Side-chain changes in a minibinder for a manganese transport regulator

The surface covered by this binder lay mostly on helices of the manganese transport regulator from Evtepia gabavorous. It combined nonpolar and aromatic side chains with polar and charged ones, and included a short stretch of loop. The binder was a helical miniprotein of 82 residues. All structures and binding outcomes here were predictions, with no measured affinities behind them.

Target sequence: MKCTVSQENYLKAIYLLQIQKESVRAVDVSNYMALSKPSVSNALKKLRTERLLTVDKEKNLILTDEGLQAAREIFSRHSFFERLLIDAGVDEGQAHEDACSLEHAISRQSFAVLKDRLEGLAAQKAAD

Starting binder sequence: SAGERQALYERSLRILREVQAQRRRENGEKVEFSEAAQRRAAKVIVEFLEMNGLADPGKYTSAQLDQNIAAAANLFLRLLQQ

Folding the sequences together gives this model.
Amino acid sequence: MKCTVSQENYLKAIYLLQIQKESVRAVDVSNYMALSKPSVSNALKKLRTERLLTVDKEKNLILTDEGLQAAREIFSRHSFFERLLIDAGVDEGQAHEDACSLEHAISRQSFAVLKDRLEGLAAQKAAD
Amino acid sequence: SAGERQALYERSLRILREVQAQRRRENGEKVEFSEAAQRRAAKVIVEFLEMNGLADPGKYTSAQLDQNIAAAANLFLRLLQQ
């Protein structure tokens, strides 16, 4: 599955909002992302078409298993890059900002290879 | 196992609450979480730890596990504050 940066940001927003609220609707996404109602409506329709999201009879947004998996993967990439940057000496504010960009910029395959390589180097350094 | 996951959840909930208290003292964080929202956040933290191998048995000391949990809690709390 291939998500655009915009789609990933919407999935991330819905996932985060569901922590705070028992039900999440389009207005909550519009308020959280500070985007117009028509823009949000159009984006949510595309997510539904791609089976990343469903909407129940009460208009609650429900991430599908695929949409939920995509959101979790975005947070995994964010956490990895932010920690990497902080450990390298980047200040927390800048590291957070850069991780927000990096989480979308890398493919799933490239991230897996990079993470494995860097974890291997850390293990080797500890053994030295 | 179901028992190990429940213990991880309870540990994560405790550490999440500690991180929240510290962030309120240090940063003036405004967002108050209901008890239900805290439980949802702890569940999310457990899923995050499991997906990333950050709670694998035998891989981390108790202190390292607590550090992994605290880092996850800080990440989600920071993002929810936006």
């Amino acid at each position: 599955m291939k998500c655009t940066v915009s789609q990933e940001n919407y999935l991330k927003a819905i996932y985060l909002l569901q922590i705070q609220k028992e039900s999440v609707r389009a207005v909550d996404v519009s308020n959280y992302m500070a985007l117009s109602k028509p823009s949000v409506s159009n984006a949510l329709k595309k997510l539904r078409t791609e089976r990343l999201l469903t909407v129940d009879k009460e208009k609650n947004l429900i991430l599908t298993d695929e949409g939920l998996q995509a959101a979790r993967e975005i947070f995994s990439r964010h956490s990895f890059f932010e920690r990497l940057l902080i450990d390298a000496g980047v200040d927390e504010g800048q590291a957070h900002e850069d991780a927000c960009s990096l989480e979308h910029a890398i493919s799933r395959q490239s991230f897996a290879v990079l993470k494995d390589r860097l974890e291997g180097l850390a293990a080797q350094k500890a053994a030295d | 196992s179901a028992g190990e996951r429940q213990a991880l959840y309870e540990r994560s909930l405790r550490i999440l609450r500690e991180v929240q208290a510290q962030r309120r003292r240090e940063n003036g964080e405004k967002v108050e979480f209901s008890e239900a929202a805290q439980r949802r956040a702890a569940k999310v933290i457990v899923e995050f730890l499991e997906m990333n191998g950050l709670a694998d048995p035998g891989k981390y000391t108790s202190a390292q596990l607590d550090q992994n949990i605290a880092a996850a809690a800080n990440l989600f709390l920071r993002l929810l504050q936006q």

At the start, the binder's second helix placed Arg40 by target residues 18 to 22, Val44 against target Tyr15 and Ile19, and Glu47, Phe48, Met51 and Asn52 along the target stretch from Arg72 to Ser79. Its third helix contributed Leu75, Phe76, Arg78, Leu79 and Leu80. Every mutation was in the binder, and each design was built from, and compared with, the best design so far.

The mutation p.Asn52Gln, in the second helix, was predicted to diminish binding. Asn52 had rested against target Ser76 and formed a hydrogen bond with it. Glutamine carries the same amide one carbon farther out, which may have spoiled that fit, but the variant could not be placed reliably on the target. Asn52 stayed.

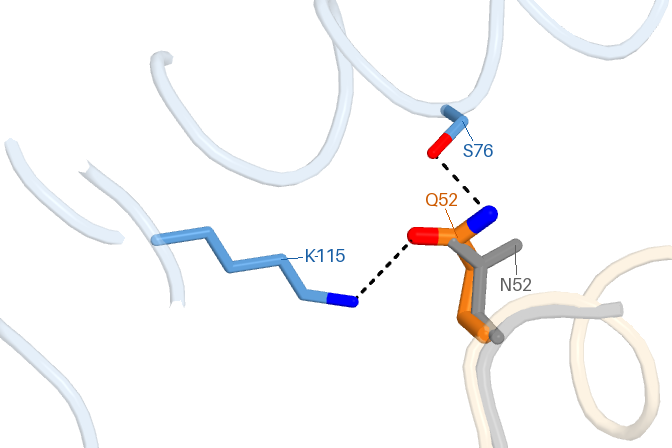
Close-up of p.Asn52Gln, with the old side chain gray, the new one orange, and target Ser76 and Lys115 blue. Each close-up shows one of several predicted models, with close polar atoms joined by dashes; some don't hold up in repeat predictions, and the text doesn't count them.

On the same helix, p.Glu47Met gave a design expected to be a much weaker binder. Glu47 had formed a salt bridge with target Arg72, which uncharged methionine cannot do. Losing that pairing was a plausible cause, although no dependable model of the complex emerged. Glutamate was retained.

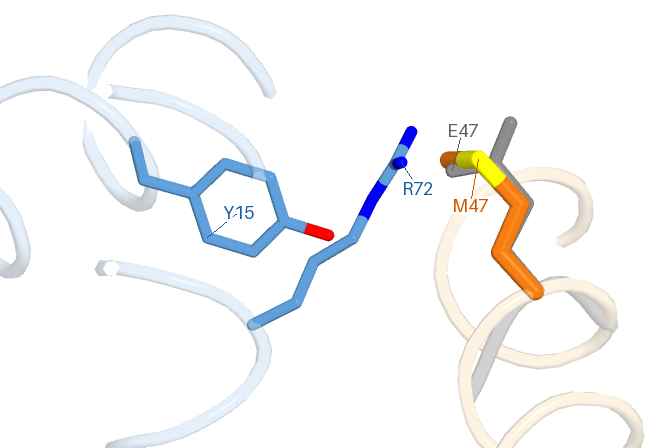
The p.Glu47Met variant laid onto the earlier design's pose, with target Tyr15 and Arg72.

In the third helix, p.Leu75Ser was predicted to boost binding greatly. Leucine had lain against target His78 and Ser79, whereas serine kept the Ser79 contact and added a hydrogen bond to target Glu82. Elsewhere, binder Phe48 gained contact with target Ser76, binder Ala71 met target Arg83, and binder Asn52 traded its packing against target Ser76 for a backbone hydrogen bond with target Lys115. A small hydroxyl side chain apparently suited this polar spot and may have let the helices settle differently. This became the best design so far.

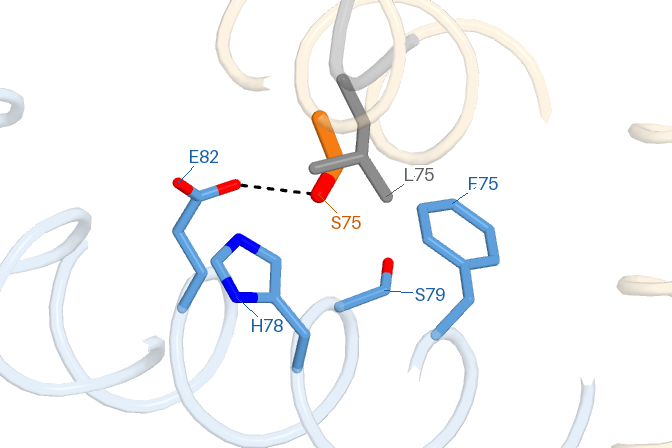
The p.Leu75Ser site among target Phe75, His78, Ser79 and Glu82.

A design combining p.Glu47Asp with p.Gln82Phe, at the binder's C-terminus, was expected to be a weaker binder. The shorter Asp47 still paired with target Arg72. Phe82 touched target Tyr32 as glutamine had, but lacked its hydrogen bond to target His96. Either change could have been responsible, and neither was kept.

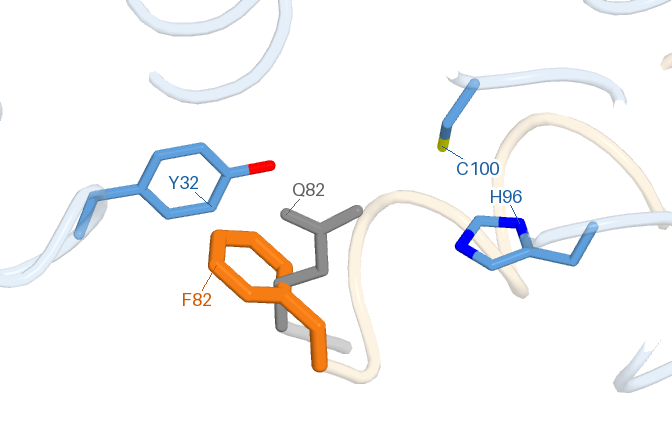
The p.Gln82Phe mutation beside target Tyr32, His96 and Cys100.

Together, p.Ala71Asn in the third helix and p.Gln82Asn were predicted to leave binding about the same. Asn71 added a hydrogen bond to the existing contact with target Arg83, while Asn82 stayed against target Tyr32 without bonding to target His96. Binder Arg78 came near the like charge of target Arg83, and binder Asn52 lost its backbone bond with target Lys115. Gains and losses may have cancelled, and the pair was set aside.

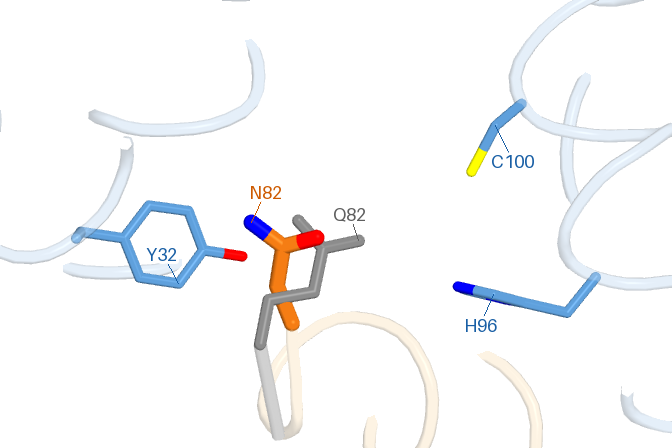
A view of p.Gln82Asn with target Tyr32, His96 and Cys100.

With p.Met51Arg in the second helix and p.Leu54His in the following loop, the design was expected to bind about as well as before. Met51 had lain across target Arg72 and Glu73. Arg51 hydrogen-bonded to target Gln69 but put its positive charge beside target Arg72. His54 bonded to target Glu119, which leucine had only grazed. Repulsion perhaps offset the new bonds, and neither mutation was carried forward.

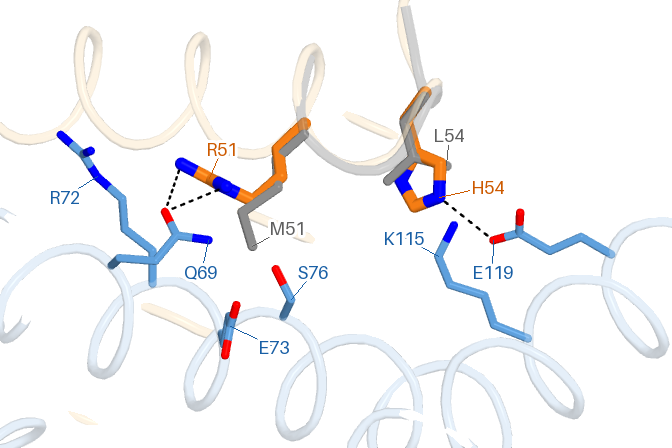
The mutations p.Met51Arg and p.Leu54His with target Gln69, Arg72, Glu73, Ser76, Lys115 and Glu119.

The mutation p.Ser75Asp was predicted to diminish binding sharply. Aspartate formed a hydrogen bond with target Ser79 and a salt bridge with target Arg83, but serine's bond to target Glu82 disappeared, as did the contact of binder Ala71 with target Arg83. A carboxylate cannot stand in for a hydroxyl donor, and its charge was probably unwelcome near that glutamate despite the new salt bridge. Ser75 remained.

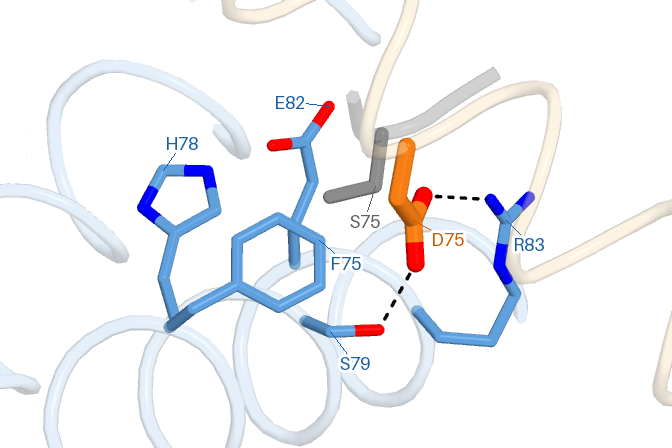
The p.Ser75Asp site with target Phe75, His78, Ser79, Glu82 and Arg83.

Replacing two arginines, through p.Arg40Leu and p.Arg78Tyr, was expected to make a far weaker binder. Arg40 had hydrogen-bonded to the backbone of target Gln18, Ile19 and Gln20 and paired with target Glu22. Arg78 had formed salt bridges with target Glu82 and Glu92 and leaned on target His96. The variant had no trustworthy placement. Removing positive charge from these acidic sites probably mattered, but the cost could not be divided between the mutations. Both arginines stayed.

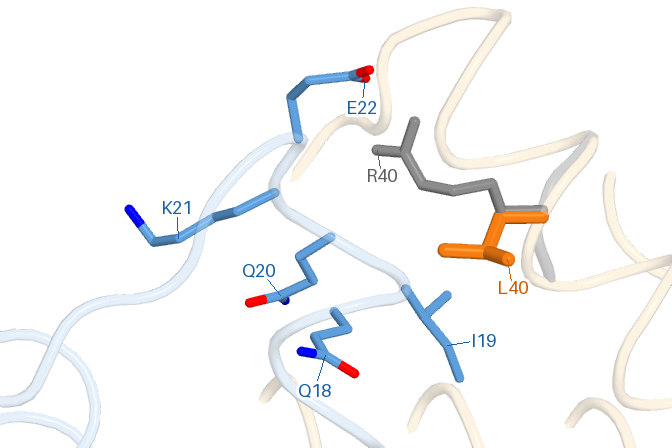
The p.Arg40Leu mutation overlaid on the earlier design's pose, with target Gln18, Ile19, Gln20, Lys21 and Glu22.

Near the end of the third helix, p.Leu80Phe was predicted to diminish binding. Both side chains touched target Leu16 and Gln20, so the contacts did not explain the difference. The larger, flatter ring may have fitted less comfortably. Leucine was kept.

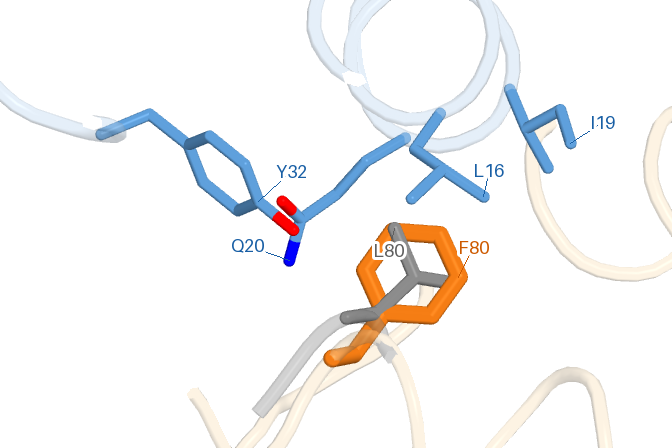
Close-up of p.Leu80Phe with target Leu16, Ile19, Gln20 and Tyr32.

On its own, p.Gln82Asn left predicted binding essentially unchanged. This time asparagine preserved the hydrogen bond to target His96 and gave up the contact with target Tyr32, the reverse of its earlier arrangement. Neither terminal contact seemed decisive, and the mutation was not adopted.

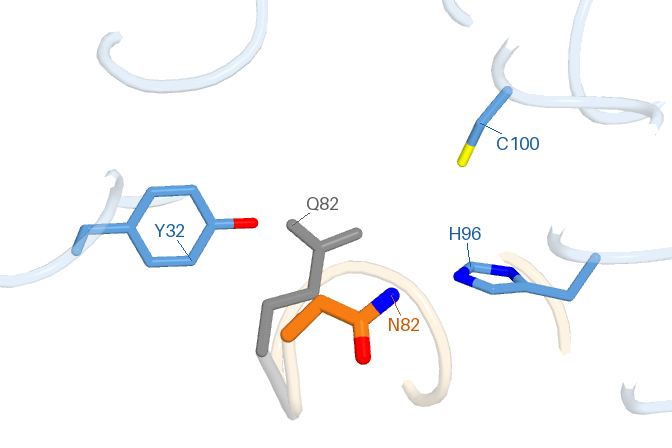
The p.Gln82Asn site next to target Tyr32, His96 and Cys100.

The design carrying p.Leu79Asp, in the third helix, was expected to be a much weaker binder. Leu79 had touched target Lys12, Leu16, Phe75, His78 and His96. Aspartate kept a backbone hydrogen bond with target Tyr32 and gained a salt bridge to target Lys12 and a hydrogen bond to target His78, but lost contact with target Phe75 and His96. Stripping water from a charge in this partly nonpolar site probably cost more than the new bonds repaid. The mutation was dropped.

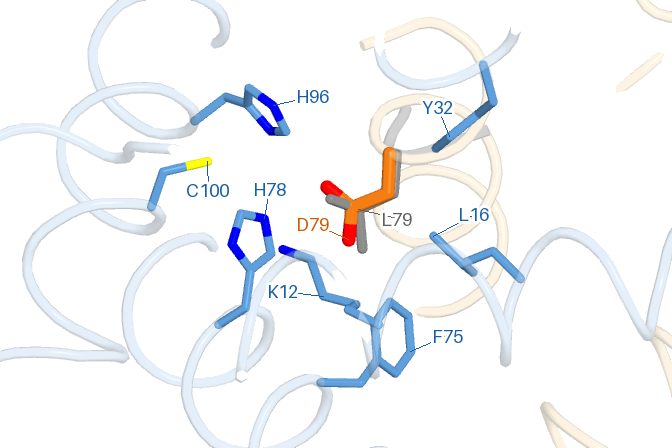
The p.Leu79Asp site among target Lys12, Leu16, Tyr32, Phe75, His78 and His96.

In the loop after the first helix, p.Val31Ile was predicted to make little difference to binding. Valine had made no lasting contact, and isoleucine only brushed target Gln20. Binder Ala37 lost its contact with that glutamine, and binder Asn52 its backbone bond with target Lys115. Position 31 appeared peripheral, and valine stayed.

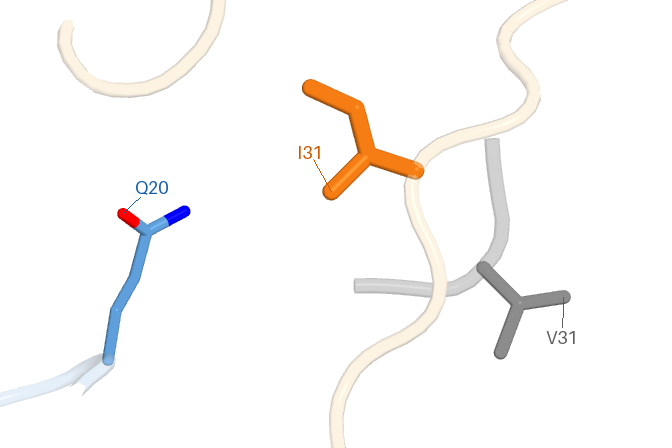
The p.Val31Ile mutation near target Gln20.

The pair p.Leu79Ala and p.Gln82Val was predicted to boost binding substantially. Ala79 kept the contacts with target Leu16 and Phe75 and the backbone bond with target Tyr32, but no longer reached target Lys12, His78 or His96. Val82 left target Tyr32 and His96 and just grazed target Gln20. Binder Leu80 gained contact with target Ile19, while binder Ala37 and Val44 parted from target Gln20 and Tyr15, respectively. These contacts did not readily explain the gain. Less bulk may have let the helix end seat better, but neither mutation could be credited alone. Both entered the best design so far.

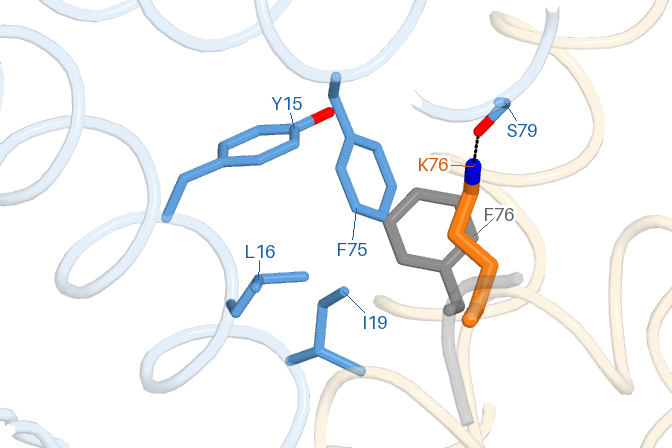

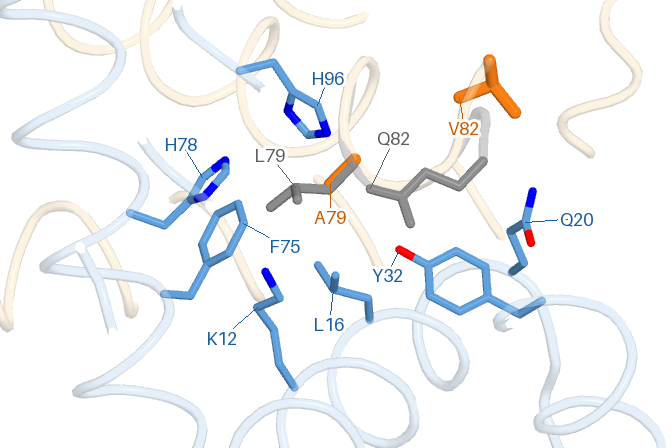

The mutations p.Leu79Ala and p.Gln82Val with target Lys12, Leu16, Gln20, Tyr32, Phe75, His78 and His96.

Combining p.Asn27Leu in the first helix with p.Leu80Phe was expected to give a weaker binder. Leu27 skimmed target Glu92, where asparagine had made no steady contact. Phe80 exchanged target Ile19 for Tyr32. Among other shifts, binder Arg23 gained a salt bridge to target Glu92, but binder Arg40 lost its bond to the backbone of target Gln20 and binder Phe48 left target Phe75. The result resembled that of p.Leu80Phe alone, and neither mutation was kept.

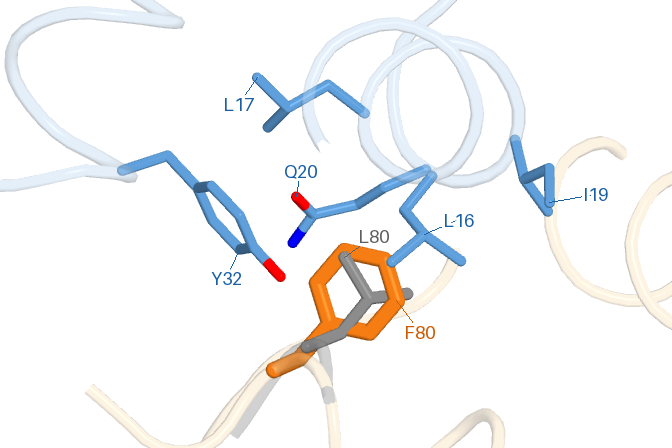
The p.Leu80Phe site with target Leu16, Leu17, Ile19, Gln20 and Tyr32.

Paired with p.Val82Asn, p.Leu80Phe was again predicted to diminish binding. The ring reached target Leu17 and Tyr32 but left target Ile19, and Asn82 found no stable partner. Binder Arg23 again paired with target Glu92, while binder Phe33, Phe76 and Ala79 lost contact with target Ile19, Tyr15 and Leu16, respectively. The ring may have disturbed the packing around it, and the design was set aside.

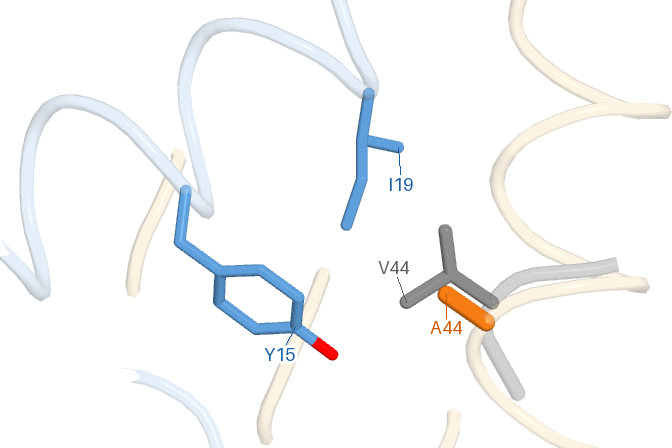
The mutations p.Leu80Phe and p.Val82Asn beside target Leu16, Leu17, Ile19, Gln20 and Tyr32.

In the second helix, p.Val44Ala was expected to yield a comparable binder. Alanine still touched target Ile19, suggesting that valine's branches were dispensable. Binder Ala37 regained target Gln20 as binder Ala79 lost target Phe75. Val44 was retained.

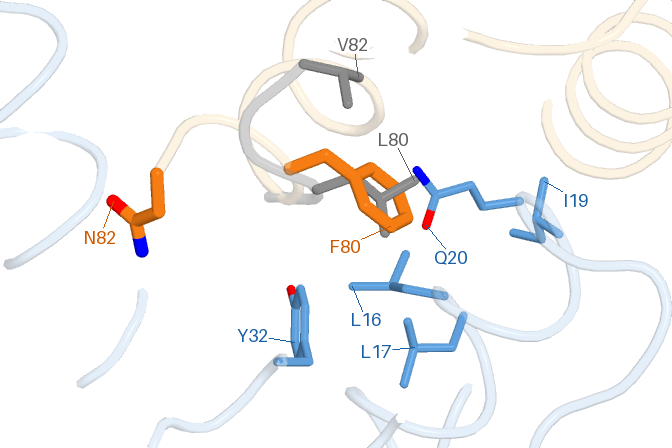
Close-up of p.Val44Ala with target Tyr15 and Ile19.

Taken alone, p.Ala71Asn was predicted to leave binding much as it was. Asparagine kept alanine's contact with target Arg83 and added a hydrogen bond, but binder Asn68 lost its own bond to that arginine and binder Arg78 came close to its positive charge. One bond had apparently just replaced another, and Ala71 stayed.

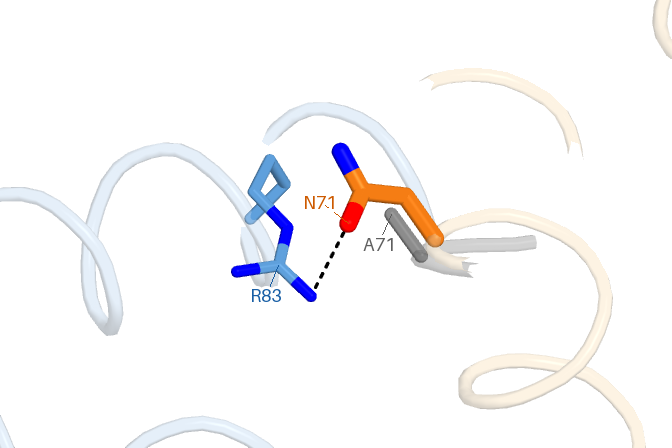
The p.Ala71Asn mutation facing target Arg83.

The design with both p.Ala71Asn and p.Val82Asn was expected to be neither a stronger nor a weaker binder. Asn71 again took over from binder Asn68 in bonding to target Arg83, and position 82 swapped a faint touch on target Gln20 for one on target Tyr32. These exchanges seemed to add little, and neither was carried forward.

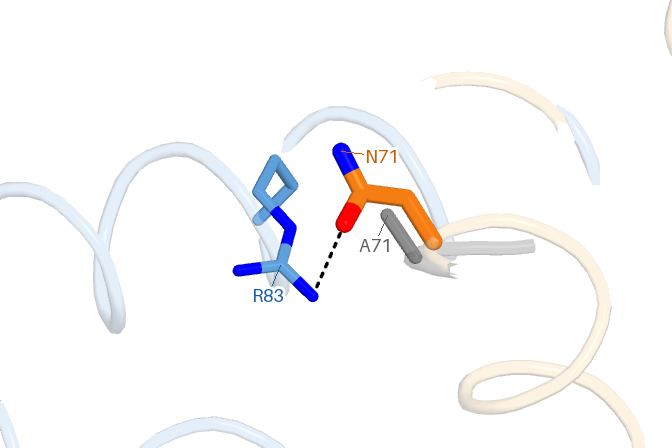
A view of p.Ala71Asn alongside target Arg83.

The best design overall carried p.Leu75Ser, p.Leu79Ala and p.Gln82Val. It was expected to be a much stronger binder than the start, and its interface was modelled with confidence.

Final binder sequence: SAGERQALYERSLRILREVQAQRRRENGEKVEFSEAAQRRAAKVIVEFLEMNGLADPGKYTSAQLDQNIAAAANSFLRALQV

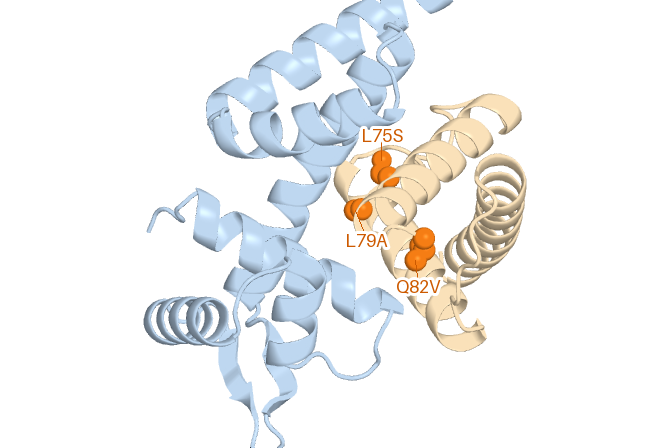
The whole final complex, with the target pale blue, the binder pale orange and side chains that differ from the start as orange spheres.

For this target, the predictions favored complementary charges: binder Glu47 opposite target Arg72, binder Arg40 at the backbone of target residues 18 to 20, and binder Arg78 by target Glu82 and Glu92, although the two arginines were only changed together. They favored nonpolar packing around target Leu16, Ile19 and Phe75, supplied by binder Phe76 and Leu80 with Phe33, Val44 and Phe48. Short, neutral polar side chains suited binder positions 52 and 75, as asparagine facing target Ser76 and serine facing target Ser79 and Glu82. Binder Ala79 was favored in combination with Val82.

The predictions disfavored aspartate at binder position 75 or 79, lysine at 76, phenylalanine at 80, glutamine at 52 and methionine at 47. The substitutions tried at binder positions 31, 44, 51, 54 and 71 made little predicted difference, even when they added a hydrogen bond.